Variants of an antibody Fv against a Pseudomonas phage tail protein

The starting design is an antibody Fv whose heavy chain (HC) and light chain (LC) sit across helices and loops of a phage tail protein from Pseudomonas. Nothing here was measured: all structures and outcomes are computed predictions.

Target: MNNIDWSQLRKAEDIKAETEASRLAPLIAAETQWAEQERKFAGEQLEAIEDGESVAGTEREWRDYRTQVRAWKLGAAGYPDSNLRPARPI

Starting design: VH: EVQLVQSGAEVKKPGESLKISCKGSGYTSTNGVVGWVRQMPGKGLEWMGYIILNHDVARYSEKFKVQVTISADKSISTAYLQWSSLKASDTAMYYCARNRNPFTVMFNLDVWGQGTLVTVSS VL: DIVMTQTPLSLSVTPGQPASISCRSSQSLSFLGVNNLLHWYLQKPGQSPQLLIYEVSNRASGVPDRFSGSGSGTDFTLKISRVEAEDVGVYYCMQILEYPYTFGQGTKVEIK

Co-folded model of the target and the binder:
């Protein structure tokens, strides 16, 4: 029981990393797609405000939301939990 | 400028409750994240948890999950750290921290409060 | 939890001389092409921590260019090209890849 194969220990760490990547990859893909859609939507709201249309939220709120959505990526608080996404202005 | 101002030092006895505050000023908003960091006397920094202000959702390091409550009142740009029953081992300096730009949620933590010293002795 | 190990824990530096602080993580901080999830903080005596370097190598606002950060994977380094008296304090690395976020144990820098 003292014949620990150090190459096998390193392999176990690689397997852990690969397993976590496989678990998170679909979540990250979904959040990336959502963030891209929301970045576009926020841009459209800002254009509507500039055109004098009535939309929920202020120009500042929509600019801030777009910034949050652009920052919605690995390293962000709550990412990639969809329940913790940036919220649209109301 | 963006600042975090924490409530004053506290001297408490074991078993007492305590709620300390971290108030934002300057360019603070109701968005963003406020984190809490403990520093025990003569020791390094320990991440305790954070609150996502927009969702009013707190997340804890497992070590602190049952020991403290993290909360906020967005209407006054204030986050809180609360104990229902203090222990002598809670004696520490407590810092709050956040991003200067509250619209990036990456934990840069480039704004720190001045700290709140909590002393718990029997 | 990811353990962050700093070396040395303490160093004493003659003013004007370089200093180098190592931070090693218990698992790679490179994940799915992202490799910037490490920050450095300085806590000067009697003060709150301050952000020094973010995302491995970017100096925070107001940080002099004598400070530089580098590294990837499990090995990260903070360098001070010429230590000044105002650089005294405890330096911490912090990983933000995996919750709970964790700090290194700190490196105390003193002037000899």
């Amino acid at each position: 029981m003292n014949n620990i194969d150090w190459s096998q220990l390193r392999k176990a760490e690689d397997i852990k990393a690969e397993t976590e990547a496989s678990r998170l990859a679909p979540l990250i893909a979904a959040e990336t797609q959502w963030a891209e859609q929301e970045r576009k939507f926020a841009g459209e709201q800002l254009e509507a405000i500039e055109d004098g249309e009535s939309v929920a939220g202020t120009e500042r709120e929509w600019r801030d939301y777009r910034t949050q959505v652009r920052a919605w990526k690995l390293g962000a608080a709550g990412y990639p939990d969809s329940n913790l996404r940036p919220a649209r202005p109301i | 400028e963006v600042q975090l101002v924490q409530s004053g030092a506290e001297v408490k006895k074991p078993g007492e409750s305590l709620k300390i505050s971290c108030k934002g000023s300057g360019y603070t908003s109701t968005n963003g994240v406020v984190g809490w960091v403990r520093q025990m006397p003569g020791k390094g920094l320990e991440w305790m948890g954070y609150i996502i202000l927009n969702h009013d959702v707190a997340r804890y390091s497992e070590k602190f999950k049952v020991q403290v409550t993290i909360s906020a009142d967005k209407s006054i740009s204030t986050a809180y750290l609360q104990w229902s029953s203090l222990k002598a081992s809670d004696t520490a300096m407590y810092y709050c921290a956040r991003n200067r730009n509250p619209f990036t949620v990456m934990f840069n933590l480039d704004v720190w409060g001045q700290g709140t010293l909590v002393t718990v002795s029997s | 939890d990811i353990v962050m190990t700093q070396t040395p824990l303490s160093l004493s530096v003659t003013p004007g001389q370089p200093a180098s602080i190592s931070c090693r993580s218990s698992q790679s901080l490179s994940f799915l092409g992202v490799n910037n999830l490490l920050h450095w903080y300085l806590q000067k005596p009697g003060q709150s921590p301050q952000l020094l370097i973010y995302e491995v190598s970017n100096r925070a606002s107001g940080v002099p260019d004598r400070f530089s950060g580098s590294g990837s994977g499990t090995d990260f380094t903070l360098k001070i090209s010429r230590v000044e008296a105002e650089d005294v304090g405890v330096y911490y690395c912090m990983q933000i890849l995996e919750y709970p976020y964790t700090f290194g144990q700190g490196t105390k820098v003193e002037i000899k």

Numbering runs sequentially along each chain, without an antibody numbering scheme. Binder residues are marked HC or LC, and unmarked residues belong to the target.

HC Val33, HC Tyr50, HC Ile52 and HC Phe107 surround target Ala77, while CDR-H2 also covers Leu84. CDR-H3 stretches from the helix bearing Asp64 and Gln68 to the loop running from Lys73 to Ala77. CDR-L1 rests on Leu74 and on a second helix at Glu20, Ala21 and Leu24. Each variant is built on and compared with the reference, the best design so far.

Variant 1. Q: What does HC G32S+P102L do, given that neither original residue holds a steady target contact? A: The pair is predicted to be tolerated, and the reference stays. HC Ser32 makes no steady contact and HC Leu102 only grazes Gln68. Hydrogen bonds appear from HC Asn31 to Gln68 and from HC His55 to the Asn83 backbone, without a net benefit.

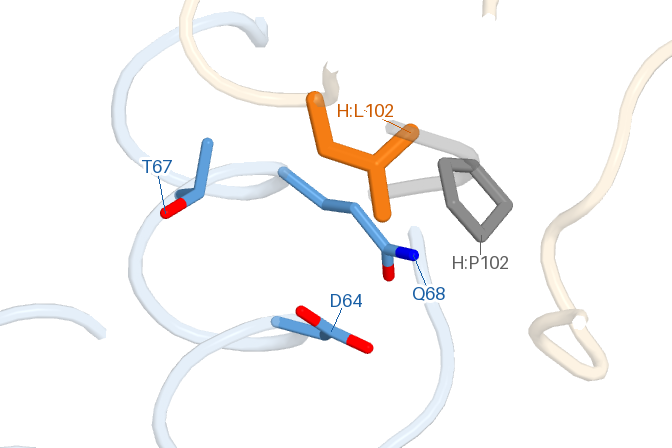
HC P102L near target Asp64, Thr67 and Gln68, with the old binder overlaid on the new pose, the old side chain gray, the new one orange and target residues blue. Only one of the repeated predictions is pictured each time, with dashes for its possible hydrogen bonds; the text counts only contacts that most of the models share.

Variant 2. Q: HC Asn31 just brushes Gln68. How does HC N31L fare? A: It is level by the score and is not kept. Leucine brushes Gln68 just as lightly, and LC Leu37 gains contact with Gly75. Position 31 seems to contribute little in this pose.

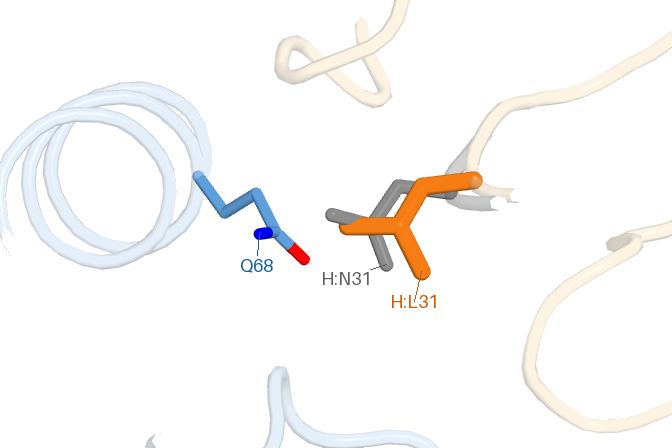
HC N31L beside target Gln68.

Variant 3. Q: HC Val105 lies against Ala76 and shares a backbone hydrogen bond with Ala77. What follows from HC V105K? A: The change is predicted to be tolerated, but is not adopted. Lysine only skims Gly75, Ala76 and Ala77. The contacts do not explain why this loosening costs nothing.

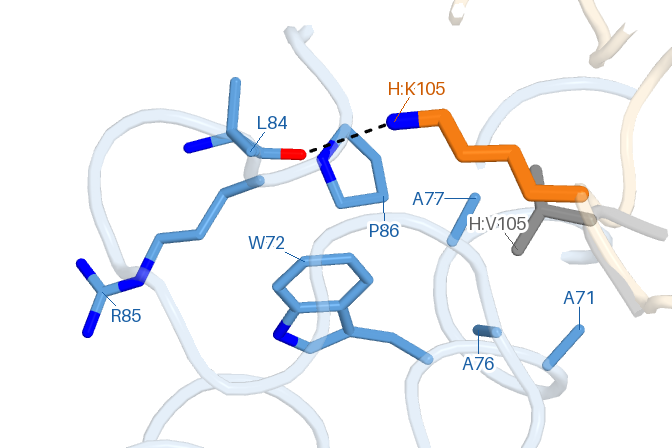
HC V105K among target Trp72, Ala76, Ala77 and Pro86.

Variant 4. Q: HC His55 rests on Leu84 and hydrogen-bonds to the backbone of Leu84 and Arg85. What happens with HC H55N? A: This variant is expected to be a far weaker binder and is dropped. The complex cannot be placed reliably, so there are no new contacts to read. Asparagine may be too short to reach the same backbone groups.

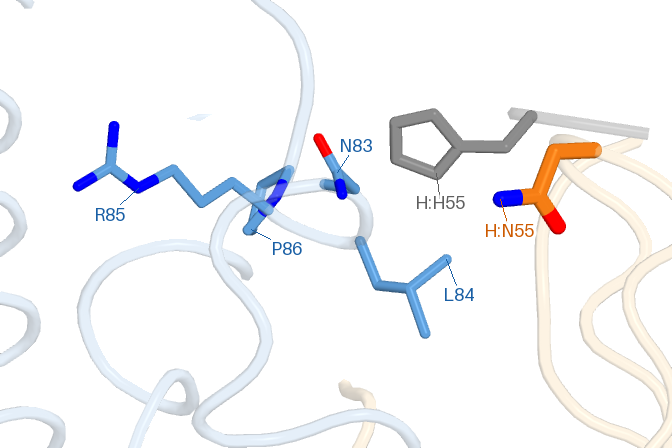
HC H55N with target Asn83, Leu84, Arg85 and Pro86.

Variant 5. Q: LC Leu32 touches Ala21. What is the effect of LC L32F? A: Predicted binding is about the same, so leucine stays. The ring reaches along the helix to Ala25 and Ile28 as well as Ala21, but covering more nonpolar surface brings no evident advantage here.

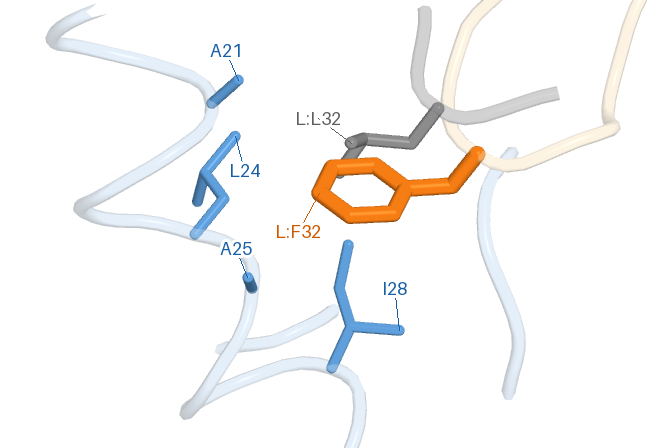
LC L32F facing target Ala21, Leu24, Ala25 and Ile28.

Variant 6. Q: HC Tyr50 sits against Ala77 and hydrogen-bonds to the Gly78 backbone. How does HC Y50H compare? A: It roughly ties by the score, and the reference is unchanged. Histidine loses the bond and hardly reaches Ala77, suggesting that the other residues around Ala77 can compensate.

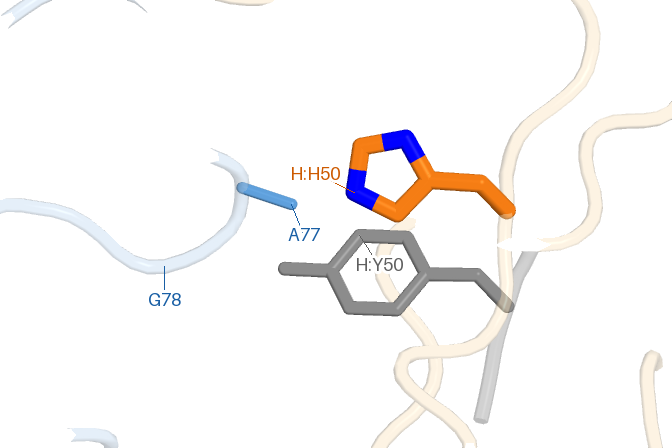
HC Y50H next to target Ala77 and Gly78.

Variant 7. Q: HC Phe103 leans on Asp64 and Gln68, while HC Val105 meets Ala76 and the Ala77 backbone. What does HC F103L+V105L do? A: The pair is predicted to be advantageous and becomes the reference. HC Leu103 lies on Asp64 and Thr67, and HC Leu105 keeps the backbone bond while touching both Ala76 and Ala77. LC Leu32 also gains Ala25, and LC Leu37 gains Gly75. The leucines may fit the surface more closely, though neither can be credited alone.

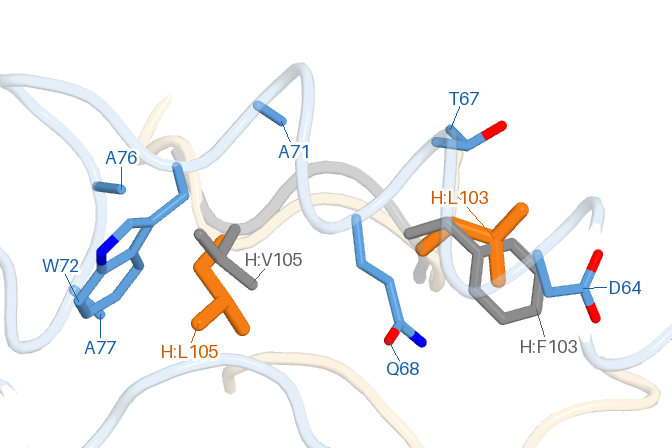
HC F103L+V105L with target Asp64, Thr67, Gln68, Ala76 and Ala77.

Variant 8. Q: HC Met106 lies along Lys73, Gly75 and Ala76. What comes of HC M106I? A: Isoleucine is predicted to be tolerated, though it is not carried forward. It trades Gly75 for Ala71, while HC Phe107 gains a backbone hydrogen bond with Gly75. Either hydrophobic side chain appears to serve.

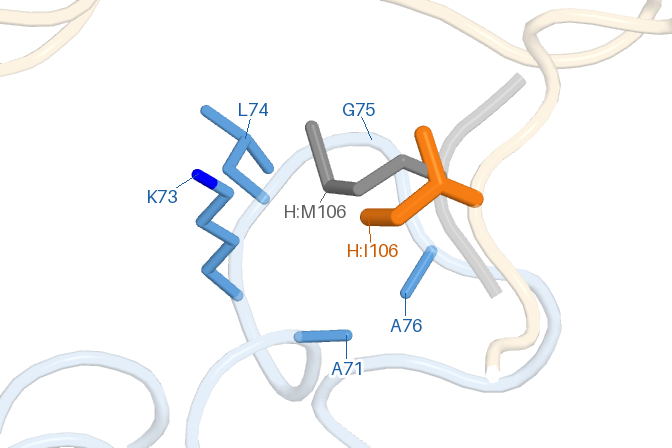
HC M106I against target Ala71, Lys73, Gly75 and Ala76.

Variant 9. Q: HC Val57 touches Leu84, and LC Phe31 covers Glu20, Ala21 and Leu24. How does HC V57L + LC F31W fare? A: It is inferior by the score and is set aside. Both larger residues keep the same partners, so the contacts offer no explanation. Crowding at either site is possible.

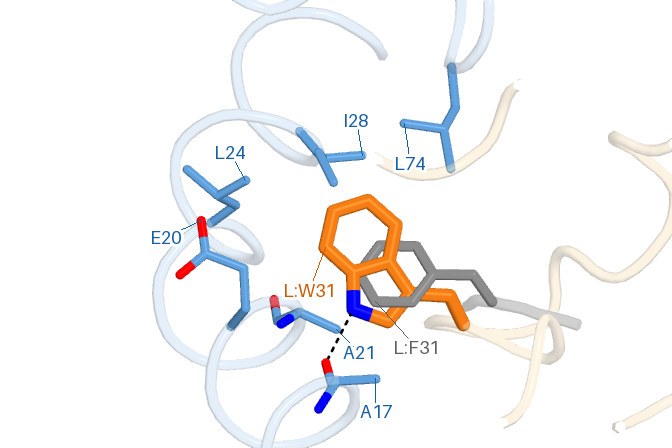
LC F31W near target Glu20, Ala21, Leu24 and Leu74.

Variant 10. Q: LC Leu37 rests on Leu74 and Gly75. What does LC L37T do? A: A weaker binder is expected, and leucine is retained. Threonine holds no steady contact with the target. Being shorter and more polar, it probably cannot cover the hydrophobic side chain of Leu74.

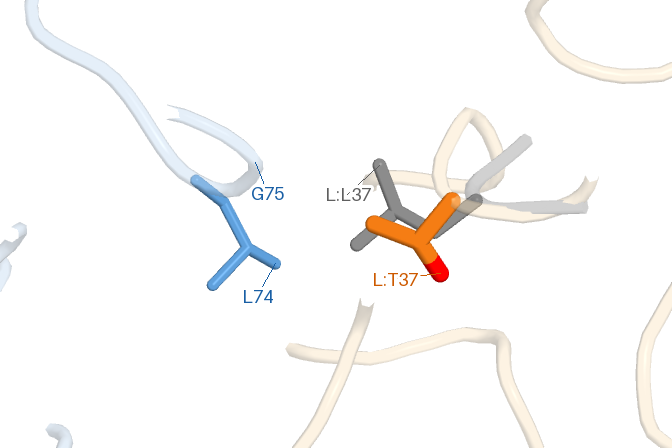
LC L37T with target Leu74 and Gly75.

Variant 11. Q: In the current reference, HC His55 still touches Leu84 and bonds to the backbone there and at Arg85. What does HC H55N do in this setting? A: It is predicted to be severely damaging and is discarded. Asparagine only grazes Leu84, and the hydrogen bonds vanish. Contacts also shift in CDR-H3, and LC Leu32 leaves Ala21. The histidine ring probably anchors this loop by combining packing with hydrogen bonding.

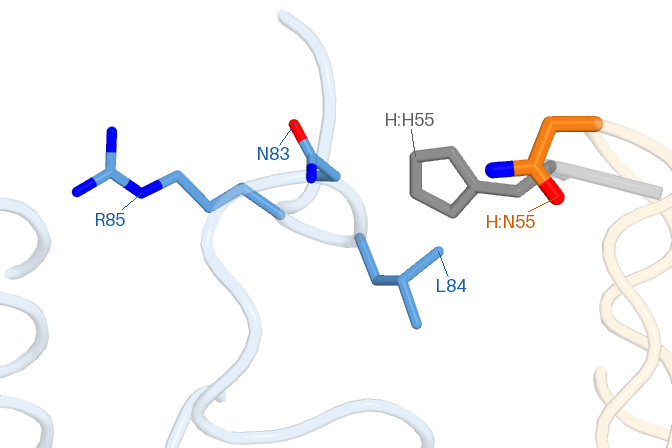
HC H55N beside target Asn83, Leu84 and Arg85.

Variant 12. Q: LC Tyr99 has no steady partner on the target. What is the effect of LC Y99E? A: The variant is superior by the score and becomes the reference. Glutamate has no steady partner either. HC Phe107 gains a backbone bond with Gly75 and LC Phe31 reaches Leu74, while some packing on Ala77 and Ala21 is lost. The effect may be indirect, and the contacts leave its cause unclear.

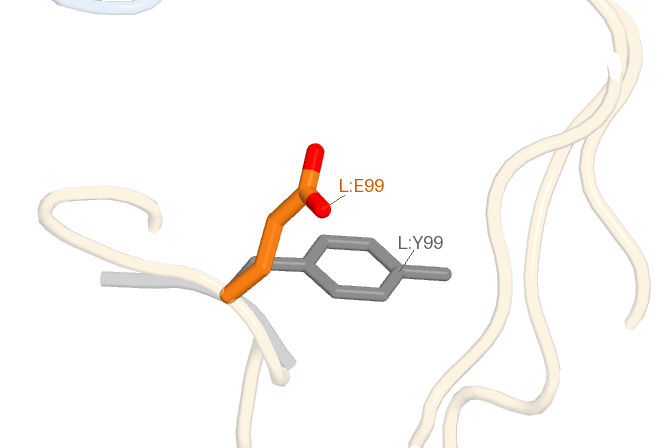
LC Y99E, with no target residue near enough to draw.

Variant 13. Q: HC Leu103 now touches Asp64, Thr67 and Gln68. What follows from HC L103P? A: This variant is expected to be a stronger binder and takes over as the reference. The proline backbone hydrogen-bonds to Gln68, as does HC Ser29, and HC Asn31 settles against Gln68 and Pro86. A like-charge approach between LC Glu98 and target Glu20 disappears, although HC His55 loses its bond to Leu84 and LC Leu32 leaves Ala25. Proline may stiffen CDR-H3 in a shape that lets CDR-H1 close in.

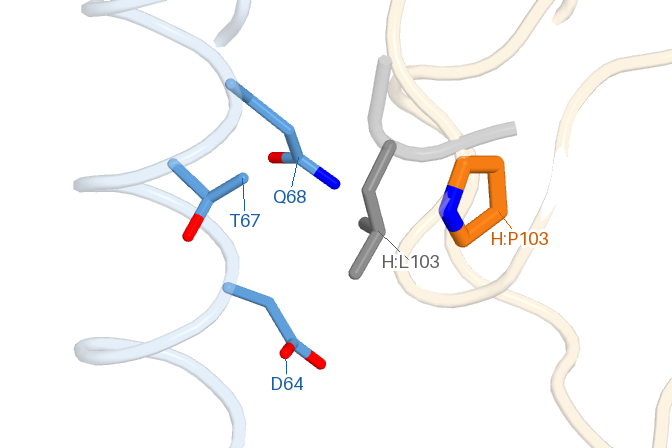
HC L103P at target Asp64, Thr67 and Gln68.

Variant 14. Q: HC Asn31 now contacts Gln68, Pro86 and Ala87, with hydrogen bonds to Gln68 and the Ala87 backbone, and HC Pro102 lies on Asp64 and Thr67. How does HC N31H+P102N compare? A: The pair is predicted to be damaging and is not kept. HC His31 retains only packing on Gln68, HC Asn102 scarcely meets Thr67, and HC Ser29 loses its bond. HC Pro103 picks up Asp64 and Thr67, apparently without making up the loss. Either change could be responsible.

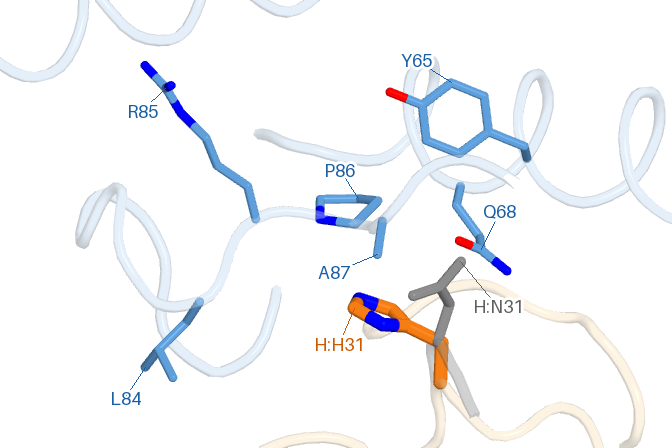
HC N31H among target Tyr65, Gln68, Pro86 and Ala87.

Variant 15. Q: What does HC P102E do on its own, replacing the proline that rests on Asp64 and Thr67? A: It is far inferior by the score, so proline stays. Glutamate finds no steady contact, HC Thr104 comes away from Gln68 and Ala71, and HC Asn31 loses its packing on Ala87. Losing the ring probably unsettles the loop, and repulsion from Asp64 may add to the cost.

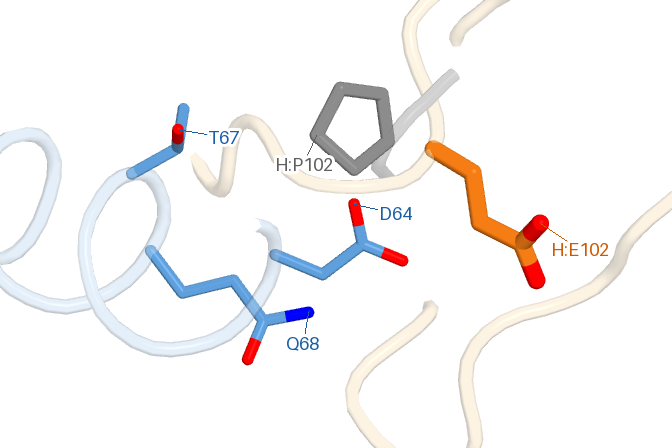
HC P102E near target Asp64, Thr67 and Gln68.

Variant 16. Q: How does HC P102H fare at the same contact with Asp64 and Thr67? A: A much weaker binder is expected, and the reference stands. Histidine also fails to hold the target, and the same HC Thr104 and HC Asn31 contacts go. Since histidine is not acidic, loss of proline's shape is the likelier shared cause. Leucine is tolerated here in variant 1, but there the proline has no steady contact to lose.

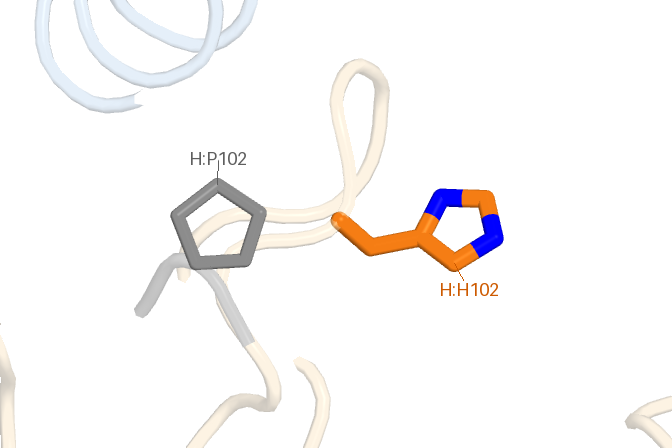
HC P102H, with the old binder overlaid on the new pose and no target residue within drawing range.

Variant 17. Q: HC Ser29 hydrogen-bonds to Gln68, and HC Phe107 pairs backbone to backbone with Gly75. What comes of HC S29H+F107H? A: The variant is inferior by the score and is dropped. HC His107 preserves the backbone bond, but HC His29 has no steady contact and HC Asn31 loses its packing on Ala87. The missing Gln68 bond is a plausible cause, though the changes are not tested separately.

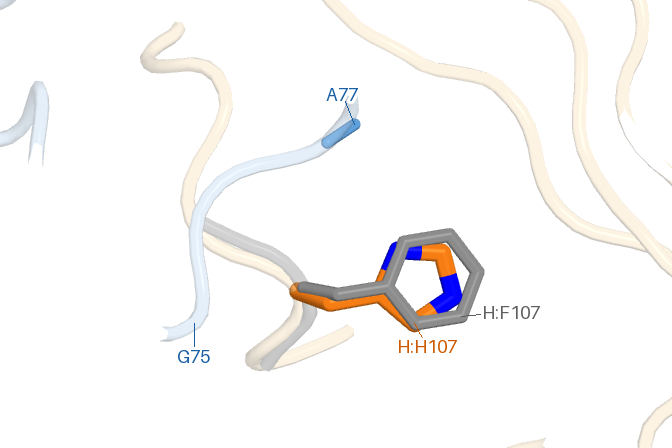
HC F107H with target Gly75 and Ala77.

Variant 18. Q: The HC Pro103 backbone bonds to Gln68, while HC Leu105 touches Trp72 and Pro86 and bonds to the Ala77 backbone. What does HC P103G+L105F do? A: The pair is predicted to be highly damaging and is not adopted. HC Gly103 only brushes Gln68, and HC Thr104 leaves Gln68 and Ala71. HC Phe105 keeps leucine's contacts and adds Ala76. Flexible glycine may loosen the loop, but strain from the larger ring cannot be excluded.

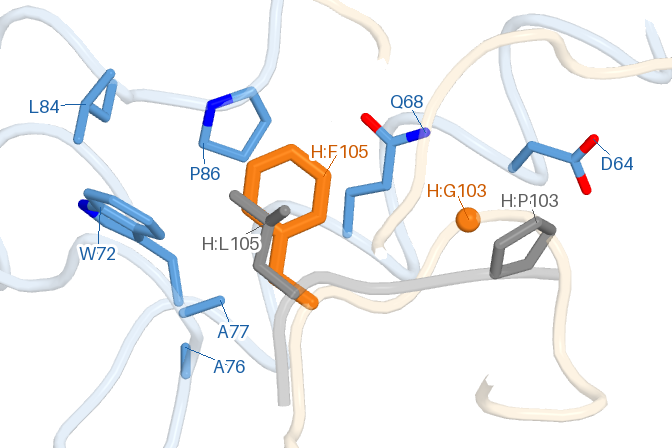
HC P103G+L105F with target Gln68, Trp72, Ala76, Ala77 and Pro86.

The best design overall is variant 13, which carries HC F103P+V105L and LC Y99E relative to the start. It is expected to be a far stronger binder than the starting design, and its interface is predicted with confidence.

Final design: VH: EVQLVQSGAEVKKPGESLKISCKGSGYTSTNGVVGWVRQMPGKGLEWMGYIILNHDVARYSEKFKVQVTISADKSISTAYLQWSSLKASDTAMYYCARNRNPPTLMFNLDVWGQGTLVTVSS VL: DIVMTQTPLSLSVTPGQPASISCRSSQSLSFLGVNNLLHWYLQKPGQSPQLLIYEVSNRASGVPDRFSGSGSGTDFTLKISRVEAEDVGVYYCMQILEEPYTFGQGTKVEIK

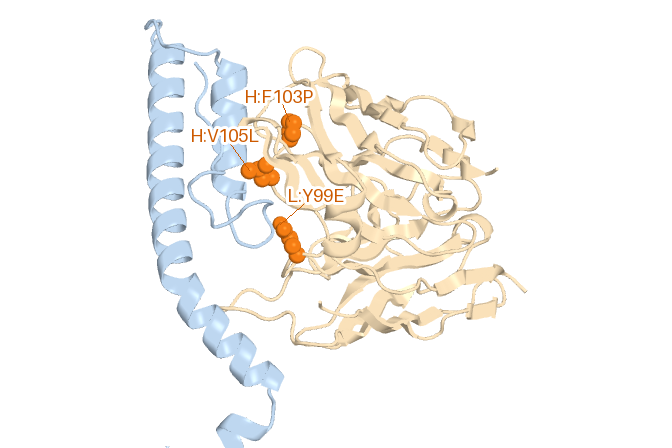
The whole final complex, with the target pale blue, the binder pale orange and side chains that differ from the start as orange spheres.

The predictions favor a binder that grips the helix around Gln68 together with the loops that follow it. On the helix, they favor prolines at HC 102 and 103, with HC Thr104 against Gln68 and Ala71. Small polar side chains, HC Ser29 and HC Asn31, supply hydrogen bonds to Gln68, and HC Tyr27 bonds to Asp64.

On the loops, they favor histidine at HC 55 to cover Leu84 and bond to the nearby backbone, and leucine at LC 37 to reach Leu74. Medium-sized hydrophobic residues suit HC 105 and 106, alongside backbone hydrogen bonds from CDR-H3 to Gly75 and Ala77.

They disfavor asparagine at HC 55, threonine at LC 37, and replacing HC Pro102 once it lies against the helix. HC P103G+L105F, HC S29H+F107H and HC V57L + LC F31W are disfavored as pairs. Added contact alone, as at LC 32, need not improve predicted binding, while glutamate at LC 99 is favored without any steady contact of its own.